The target is a bacterial metal-independent alpha-mannosidase.

Target sequence: MCGRIYAFEVDGFGNALCMDDANVPSLLATPYLGYCSFNDVVYRNTRKMIWSDDNPYFFKGKAGEGVGGPHVGLKYIWPMSIIMKAFTTDEPEEVRACLRQLRDTDGDTGFMHESFHEDDAAIFTRPWFAWANTLFGELILHTVRKYPSLLSQPL

Starting binder: MSREELLELLREILRRFIDDEEEYERVIAGLENMINSDNIELARMLFPGLQELLREGFDLSDFRRRRRR

Structure prediction before any mutation:
Amino acid sequence: MCGRIYAFEVDGFGNALCMDDANVPSLLATPYLGYCSFNDVVYRNTRKMIWSDDNPYFFKGKAGEGVGGPHVGLKYIWPMSIIMKAFTTDEPEEVRACLRQLRDTDGDTGFMHESFHEDDAAIFTRPWFAWANTLFGELILHTVRKYPSLLSQPL
Amino acid sequence: MSREELLELLREILRRFIDDEEEYERVIAGLENMINSDNIELARMLFPGLQELLREGFDLSDFRRRRRR
Repeated sequence: MCGRIYAFEVDGFGNALCMDDANVPSLLATPYLGYCSFNDVVYRNTRKMIWSDDNPYFFKGKAGEGVGGPHVGLKYIWPMSIIMKAFTTDEPEEVRACLRQLRDTDGDTGFMHESFHEDDAAIFTRPWFAWANTLFGELILHTVRKYPSLLSQPL
Repeated sequence: MSREELLELLREILRRFIDDEEEYERVIAGLENMINSDNIELARMLFPGLQELLREGFDLSDFRRRRRR
């Protein structure tokens, strides 16, 4: 019974689209946006689906794993999806893992990009993407506020 | 940029976004701990978004002087 999930889209004919993409607003971002608690069971089930092979825009490769979208090519991961994963958990080690992945997938530019290839983070779209960089900044401030000791140790 | 320079820059910027003094000092202390650990590169990666805000802030300072209301 705990397999219910939120639909990404519904139409006027009773169809539901069961997917997510990284472009905010997204299903992954719903607790960040204030639409539900991240402890809501339907949200937690939805979150598992989004971060799985059941989501056609979930990609996992040599460089990392995350959610992309139809705006960029298949097998491209958006850093914003990883940032949003870190926002929507109360597990500090999940936050640490997300931050480690974000640090390690910047293609040595020091920037959050629009997307990077699942197998090689040096292959990225838009070298500067203001949305992602400011959202990353918000995540760092959130982490410092919520987990004061987390970032005083190596990722 | 030195650790001290980065921290002073962060203090200046965050003053604009955090009004509550207790919250501001708590966040700054957390960022200082991050900078003084092995996570300074993460603090530098925070910087591109801050640079965008700083560029707007410097522009807004000049812009405010030119725009009287």

All structures and binding effects here are computed, not measured.

## Candidate 1

Problem: Binder E23 forms a salt bridge with target R145, and binder M45 rests against target R103, D106, G110 and F136. Should E23K+M45L bind worse than the starting design?

Solution: Yes, it is predicted to bind far worse, and no reliable placement emerges. Lysine may repel R145, but either substitution could be responsible.

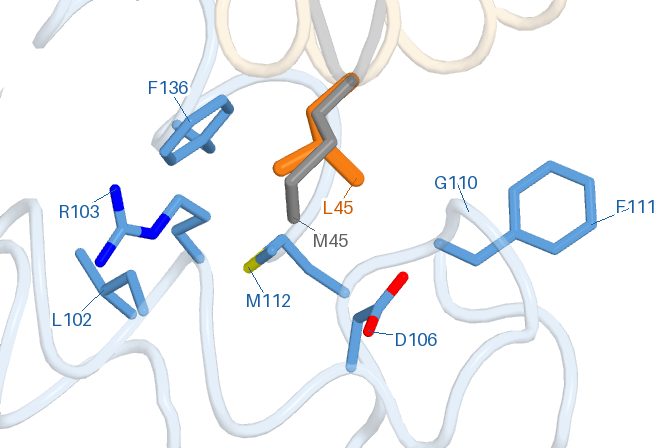
M45L near target R103, D106 and F136, with the old side chain gray, the new one orange and target residues blue. The close-ups each come from a single predicted structure, whose polar contacts are dashed; only those that persist from model to model count as bonds in the text.

## Candidate 2

Problem: Binder loop residue S37 touches target S152 and hydrogen-bonds to the L151 backbone, while binder L42 meets target R103, I140 and L155. How would S37Y+L42Y change the interaction?

Solution: It would greatly weaken predicted binding, leaving the binder's position uncertain. One or both rings may be too bulky.

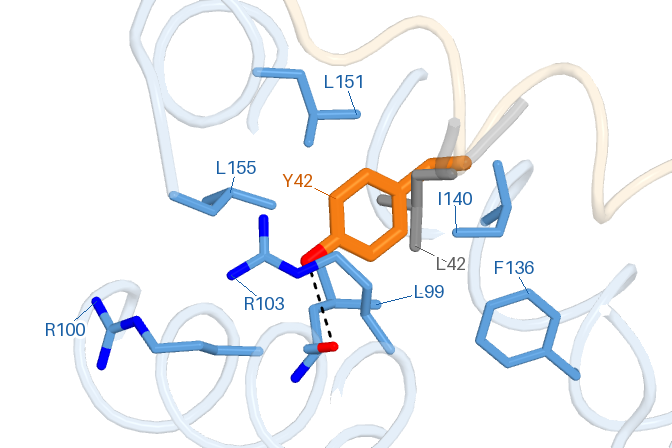
L42Y near target R103, I140 and L155.

## Candidate 3

Problem: Would S37V+M45Q, replacing the same loop serine and helix 3 methionine, mature affinity?

Solution: No, it erodes predicted affinity. V37 touches target S152 and Q153 but lacks serine's hydrogen bond. Q45 hydrogen-bonds to target D106 and the R103 backbone, which may not repay burying a polar group beside F136.

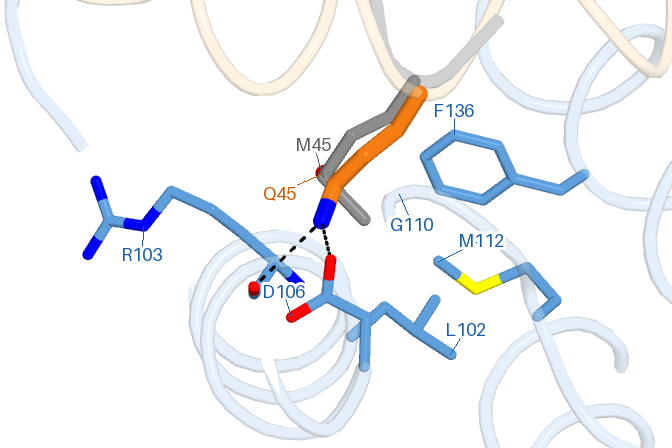
M45Q near target R103, D106 and F136.

## Candidate 4

Problem: Binder M34, in helix 2, lies against target I140 and L151, and binder loop residue N39 hydrogen-bonds to the target backbone at L151 and Q153. Should M34V+N39M bind worse than the running best?

Solution: Yes, far worse in the prediction, with no dependable complex. Valine has less reach and methionine lacks asparagine's amide, so either could loosen this edge.

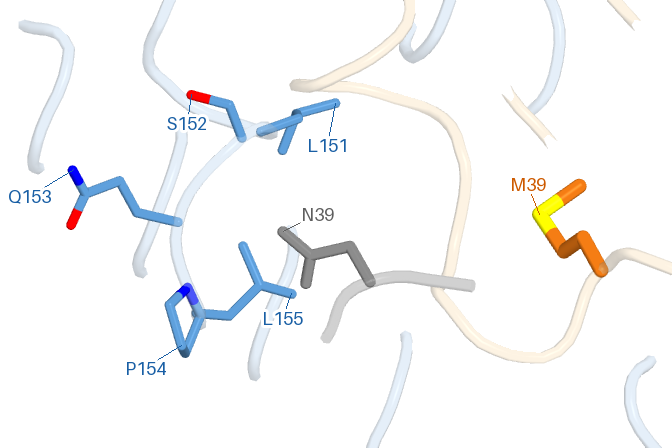
N39M, laid onto the earlier pose, near target L151 and Q153.

## Candidate 5

Problem: How would E23W+M45W, replacing the binder's partners for target R145 and the F136 patch, change the interaction?

Solution: It would sharply weaken modelled binding, and the binder finds no convincing position. Losing the salt bridge or crowding the patch could explain this.

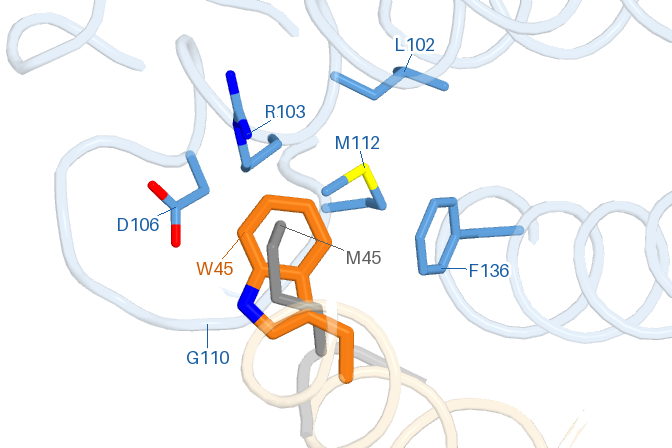
M45W near target R103, D106 and F136.

## Candidate 6

Problem: In binder helix 3, E41 has no lasting target contact, and L46 touches target G137 and I140. Would E41H+L46T mature affinity?

Solution: Yes, predicted affinity rises greatly, and this becomes the running best. H41 hydrogen-bonds to target D106, T46 keeps I140, and binder L50 now reaches target G137 and L141. Removing a negative charge near D106 may help, as may a smaller residue that lets the helix settle, but their shares are unknown.

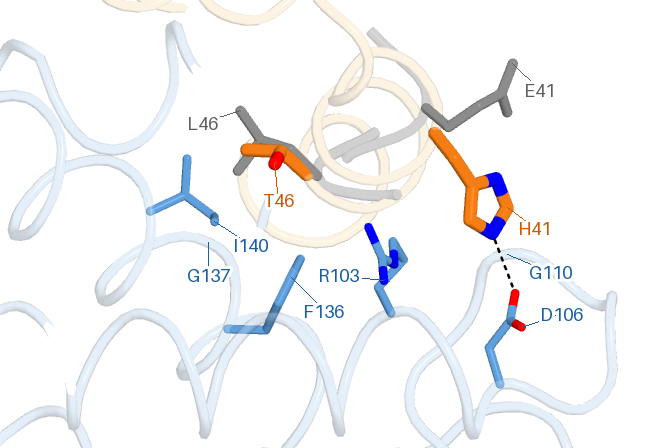
E41H+L46T near target D106, G137 and I140.

## Candidate 7

Problem: R67, in the binder's tail, makes no persistent target contact. Should R67W bind worse than the running best?

Solution: No, it is predicted to bind about the same and is not kept. Tryptophan reaches target V24, Y32 and W131, so added contacts need not bring a gain.

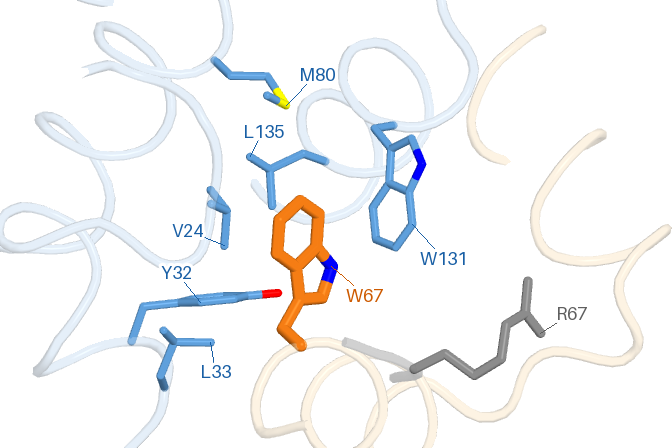
R67W, with the old binder laid onto the new pose, near target V24, Y32 and W131.

## Candidate 8

Problem: Binder M45 now touches target R103, D106, G110, M112 and F136. How would M45L alone change the interaction?

Solution: It would weaken predicted binding. Leucine gains F111 but loses R103, and the binder shifts. This site seems to suit methionine's long, unbranched shape, beyond simply needing something hydrophobic.

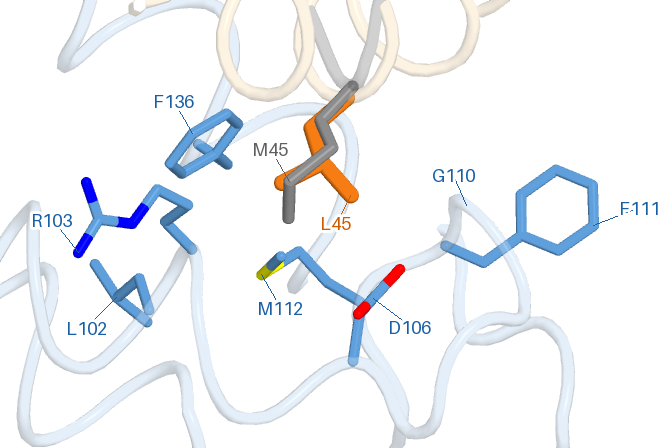
M45L near target R103, F111 and F136.

## Candidate 9

Problem: The binder's terminal R69 has no regular partner on the target. Would R69Q mature affinity?

Solution: No, predicted affinity stays about flat, and the running best stands. Glutamine also finds no partner, which probably explains the indifference, although a few contacts lapse elsewhere.

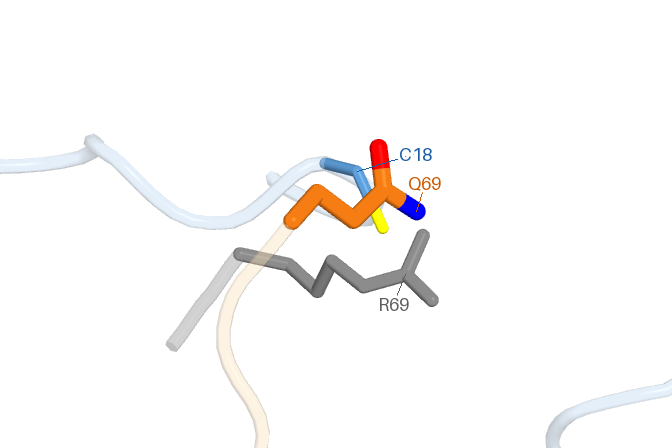
R69Q, with the old binder laid onto the new pose, shown with target C18.

## Candidate 10

Problem: Binder L60, in helix 4, leans on target L141, while binder R69 remains free. Should L60Y+R69Q bind worse than the running best?

Solution: No, it is predicted to bind better, and both substitutions carry forward. Y60 keeps L141 as the binder shifts, and Q69 stays unengaged. Since R69Q alone changes little, tyrosine is the likelier cause, perhaps by covering L141 more broadly.

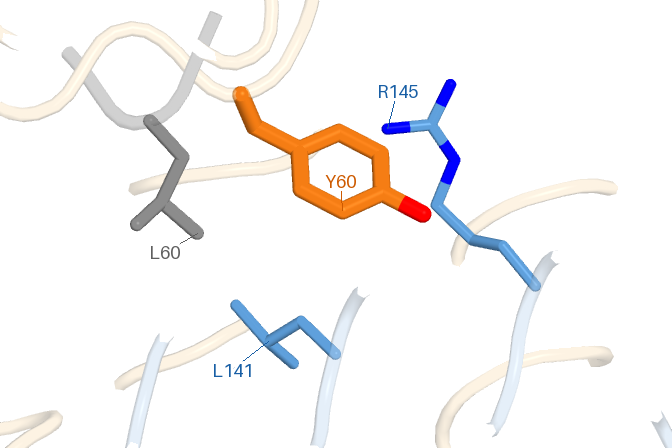
L60Y near target L141 and R145.

## Candidate 11

Problem: Binder E52, in helix 3, touches target W128 and T134, and binder Y60 touches target L141. How would E52M+Y60H change the interaction?

Solution: It would weaken computed binding. M52 adds target A130, while H60 leaves L141 and hydrogen-bonds to target Y32, T134 and E138. Giving up L141 may be costly, but neither substitution is tested alone.

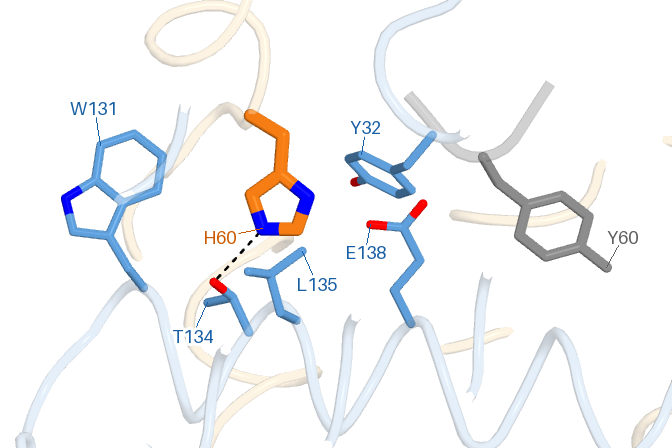
Y60H, with the old binder laid onto the new pose, near target Y32, T134 and E138.

## Candidate 12

Problem: Binder P48 sits against target F111 and W128, and binder F63, in helix 4, spans target E138, L141, H142 and R145. Would P48V+F63V mature affinity?

Solution: No, predicted affinity falls steeply. V48 retains only F111, V63 loses touch with the target, and the binder moves. Valine probably cannot match proline's fit against aromatic faces, phenylalanine's reach, or both.

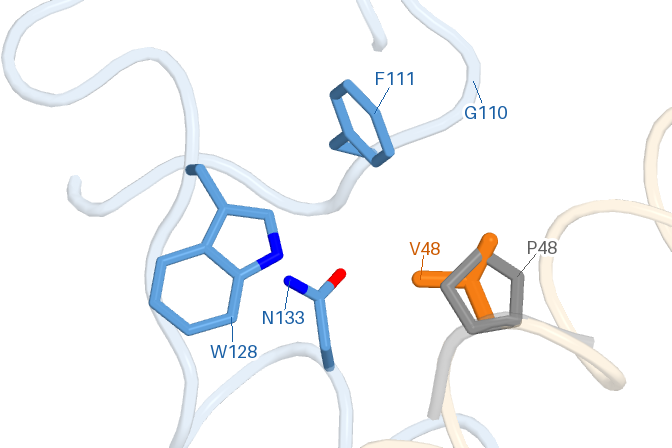
P48V near target F111 and W128.

## Candidate 13

Problem: Binder L53, in helix 3, lies against target T134 and E138. Should L53F bind worse than the running best?

Solution: Yes, it is predicted to bind worse. Phenylalanine keeps T134 but loses E138, and the binder shifts. A rigid ring seems to fit poorly against this target helix.

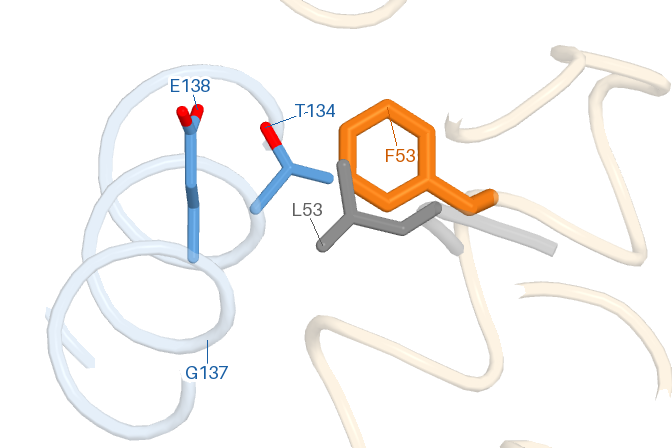
L53F near target T134, G137 and E138.

## Candidate 14

Problem: How would M45K+L53Y, at the binder positions facing the target's F136 patch and its T134 and E138, change the interaction?

Solution: It would greatly weaken predicted binding. K45 forms a salt bridge with target D106 but loses R103 and G110, and binder H41 loses its bond to D106. Y53, like phenylalanine, keeps only T134. A partly buried charge and an awkward ring may both contribute.

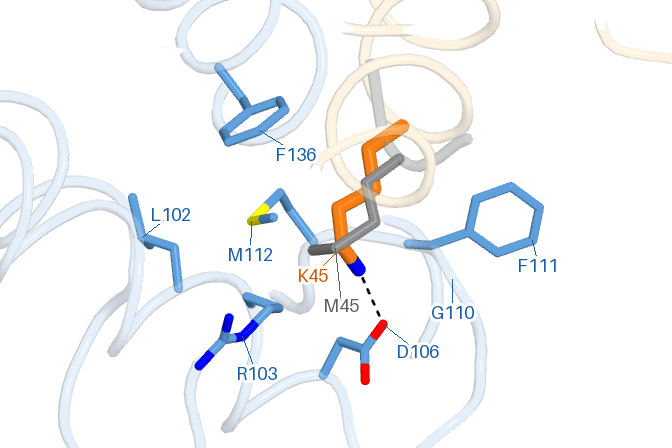
M45K near target R103, D106 and F136.

## Candidate 15

Problem: R68, in the binder's tail, has no sustained target contact. Would R68P mature affinity?

Solution: Yes, predicted affinity improves, making this the running best. Proline touches target F38, while binder F58 gains target L141 and binder F63 gains target F87. Proline may stiffen the tail in a useful position, even though binder R64 now approaches the similarly charged target R145.

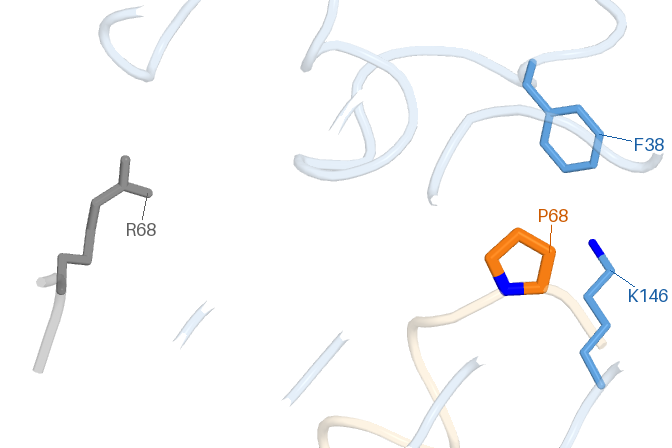
R68P, with the old binder laid onto the new pose, near target F38 and K146.

## Candidate 16

Problem: Binder L53 touches target T134 and E138. Binder R67 now hydrogen-bonds to target Y32, touches F87 and forms a salt bridge with E138. Should L53M+R67W bind worse than the running best?

Solution: No, it is expected to bind about the same and is not kept. M53 keeps leucine's contacts and adds target G137. W67 retains Y32 and F87, trading arginine's polar bonds for contact with H142 and a backbone hydrogen bond to R145, while binder P68 leaves F38. Gains and losses may cancel.

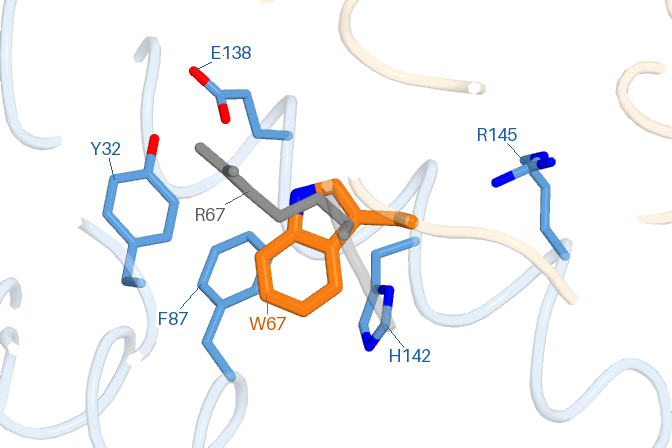
R67W near target Y32, F87, E138 and H142.

## What the predictions favor

The overall best is candidate 15, which carries E41H+L46T+L60Y+R68P+R69Q and is predicted to bind far better than the start, with a confidently modelled interface.

Final binder: MSREELLELLREILRRFIDDEEEYERVIAGLENMINSDNIHLARMTFPGLQELLREGFDYSDFRRRRPQ

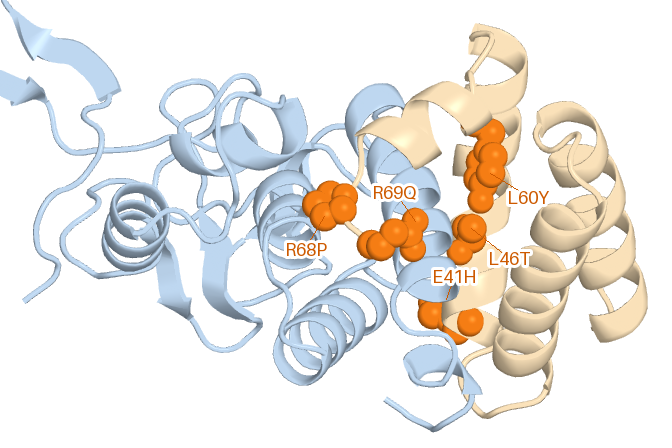
The final complex, with the target pale blue, the binder pale orange and side chains that differ from the start as orange spheres.

Binder helix 3 carries the center of the interface. The predictions favor slender, uncharged methionine at 45 against target F136, and histidine at 41 beside D106 together with small threonine at 46 against I140. They support keeping L42 near target I140, P48 against F111 and W128, and a flexible aliphatic residue at 53 beside T134 and E138.

Further along the binder, aromatic Y60 and F63 suit the surface around target L141, and proline at 68 suits F38. Position 67 appears to accept arginine or tryptophan, and 69 arginine or glutamine. Binder E23 opposite target R145, M34 against I140 and L151, and S37 and N39 bonding to the backbone around L151 look worth retaining, although each is changed only in a pair.

The predictions disfavor leucine at 45 and rings at 53, and, on evidence from paired substitutions, polar, charged or bulky residues at 45 and valine at 48 or 63. Extra hydrogen bonds or salt bridges do not appear to compensate for disturbing a close hydrophobic fit.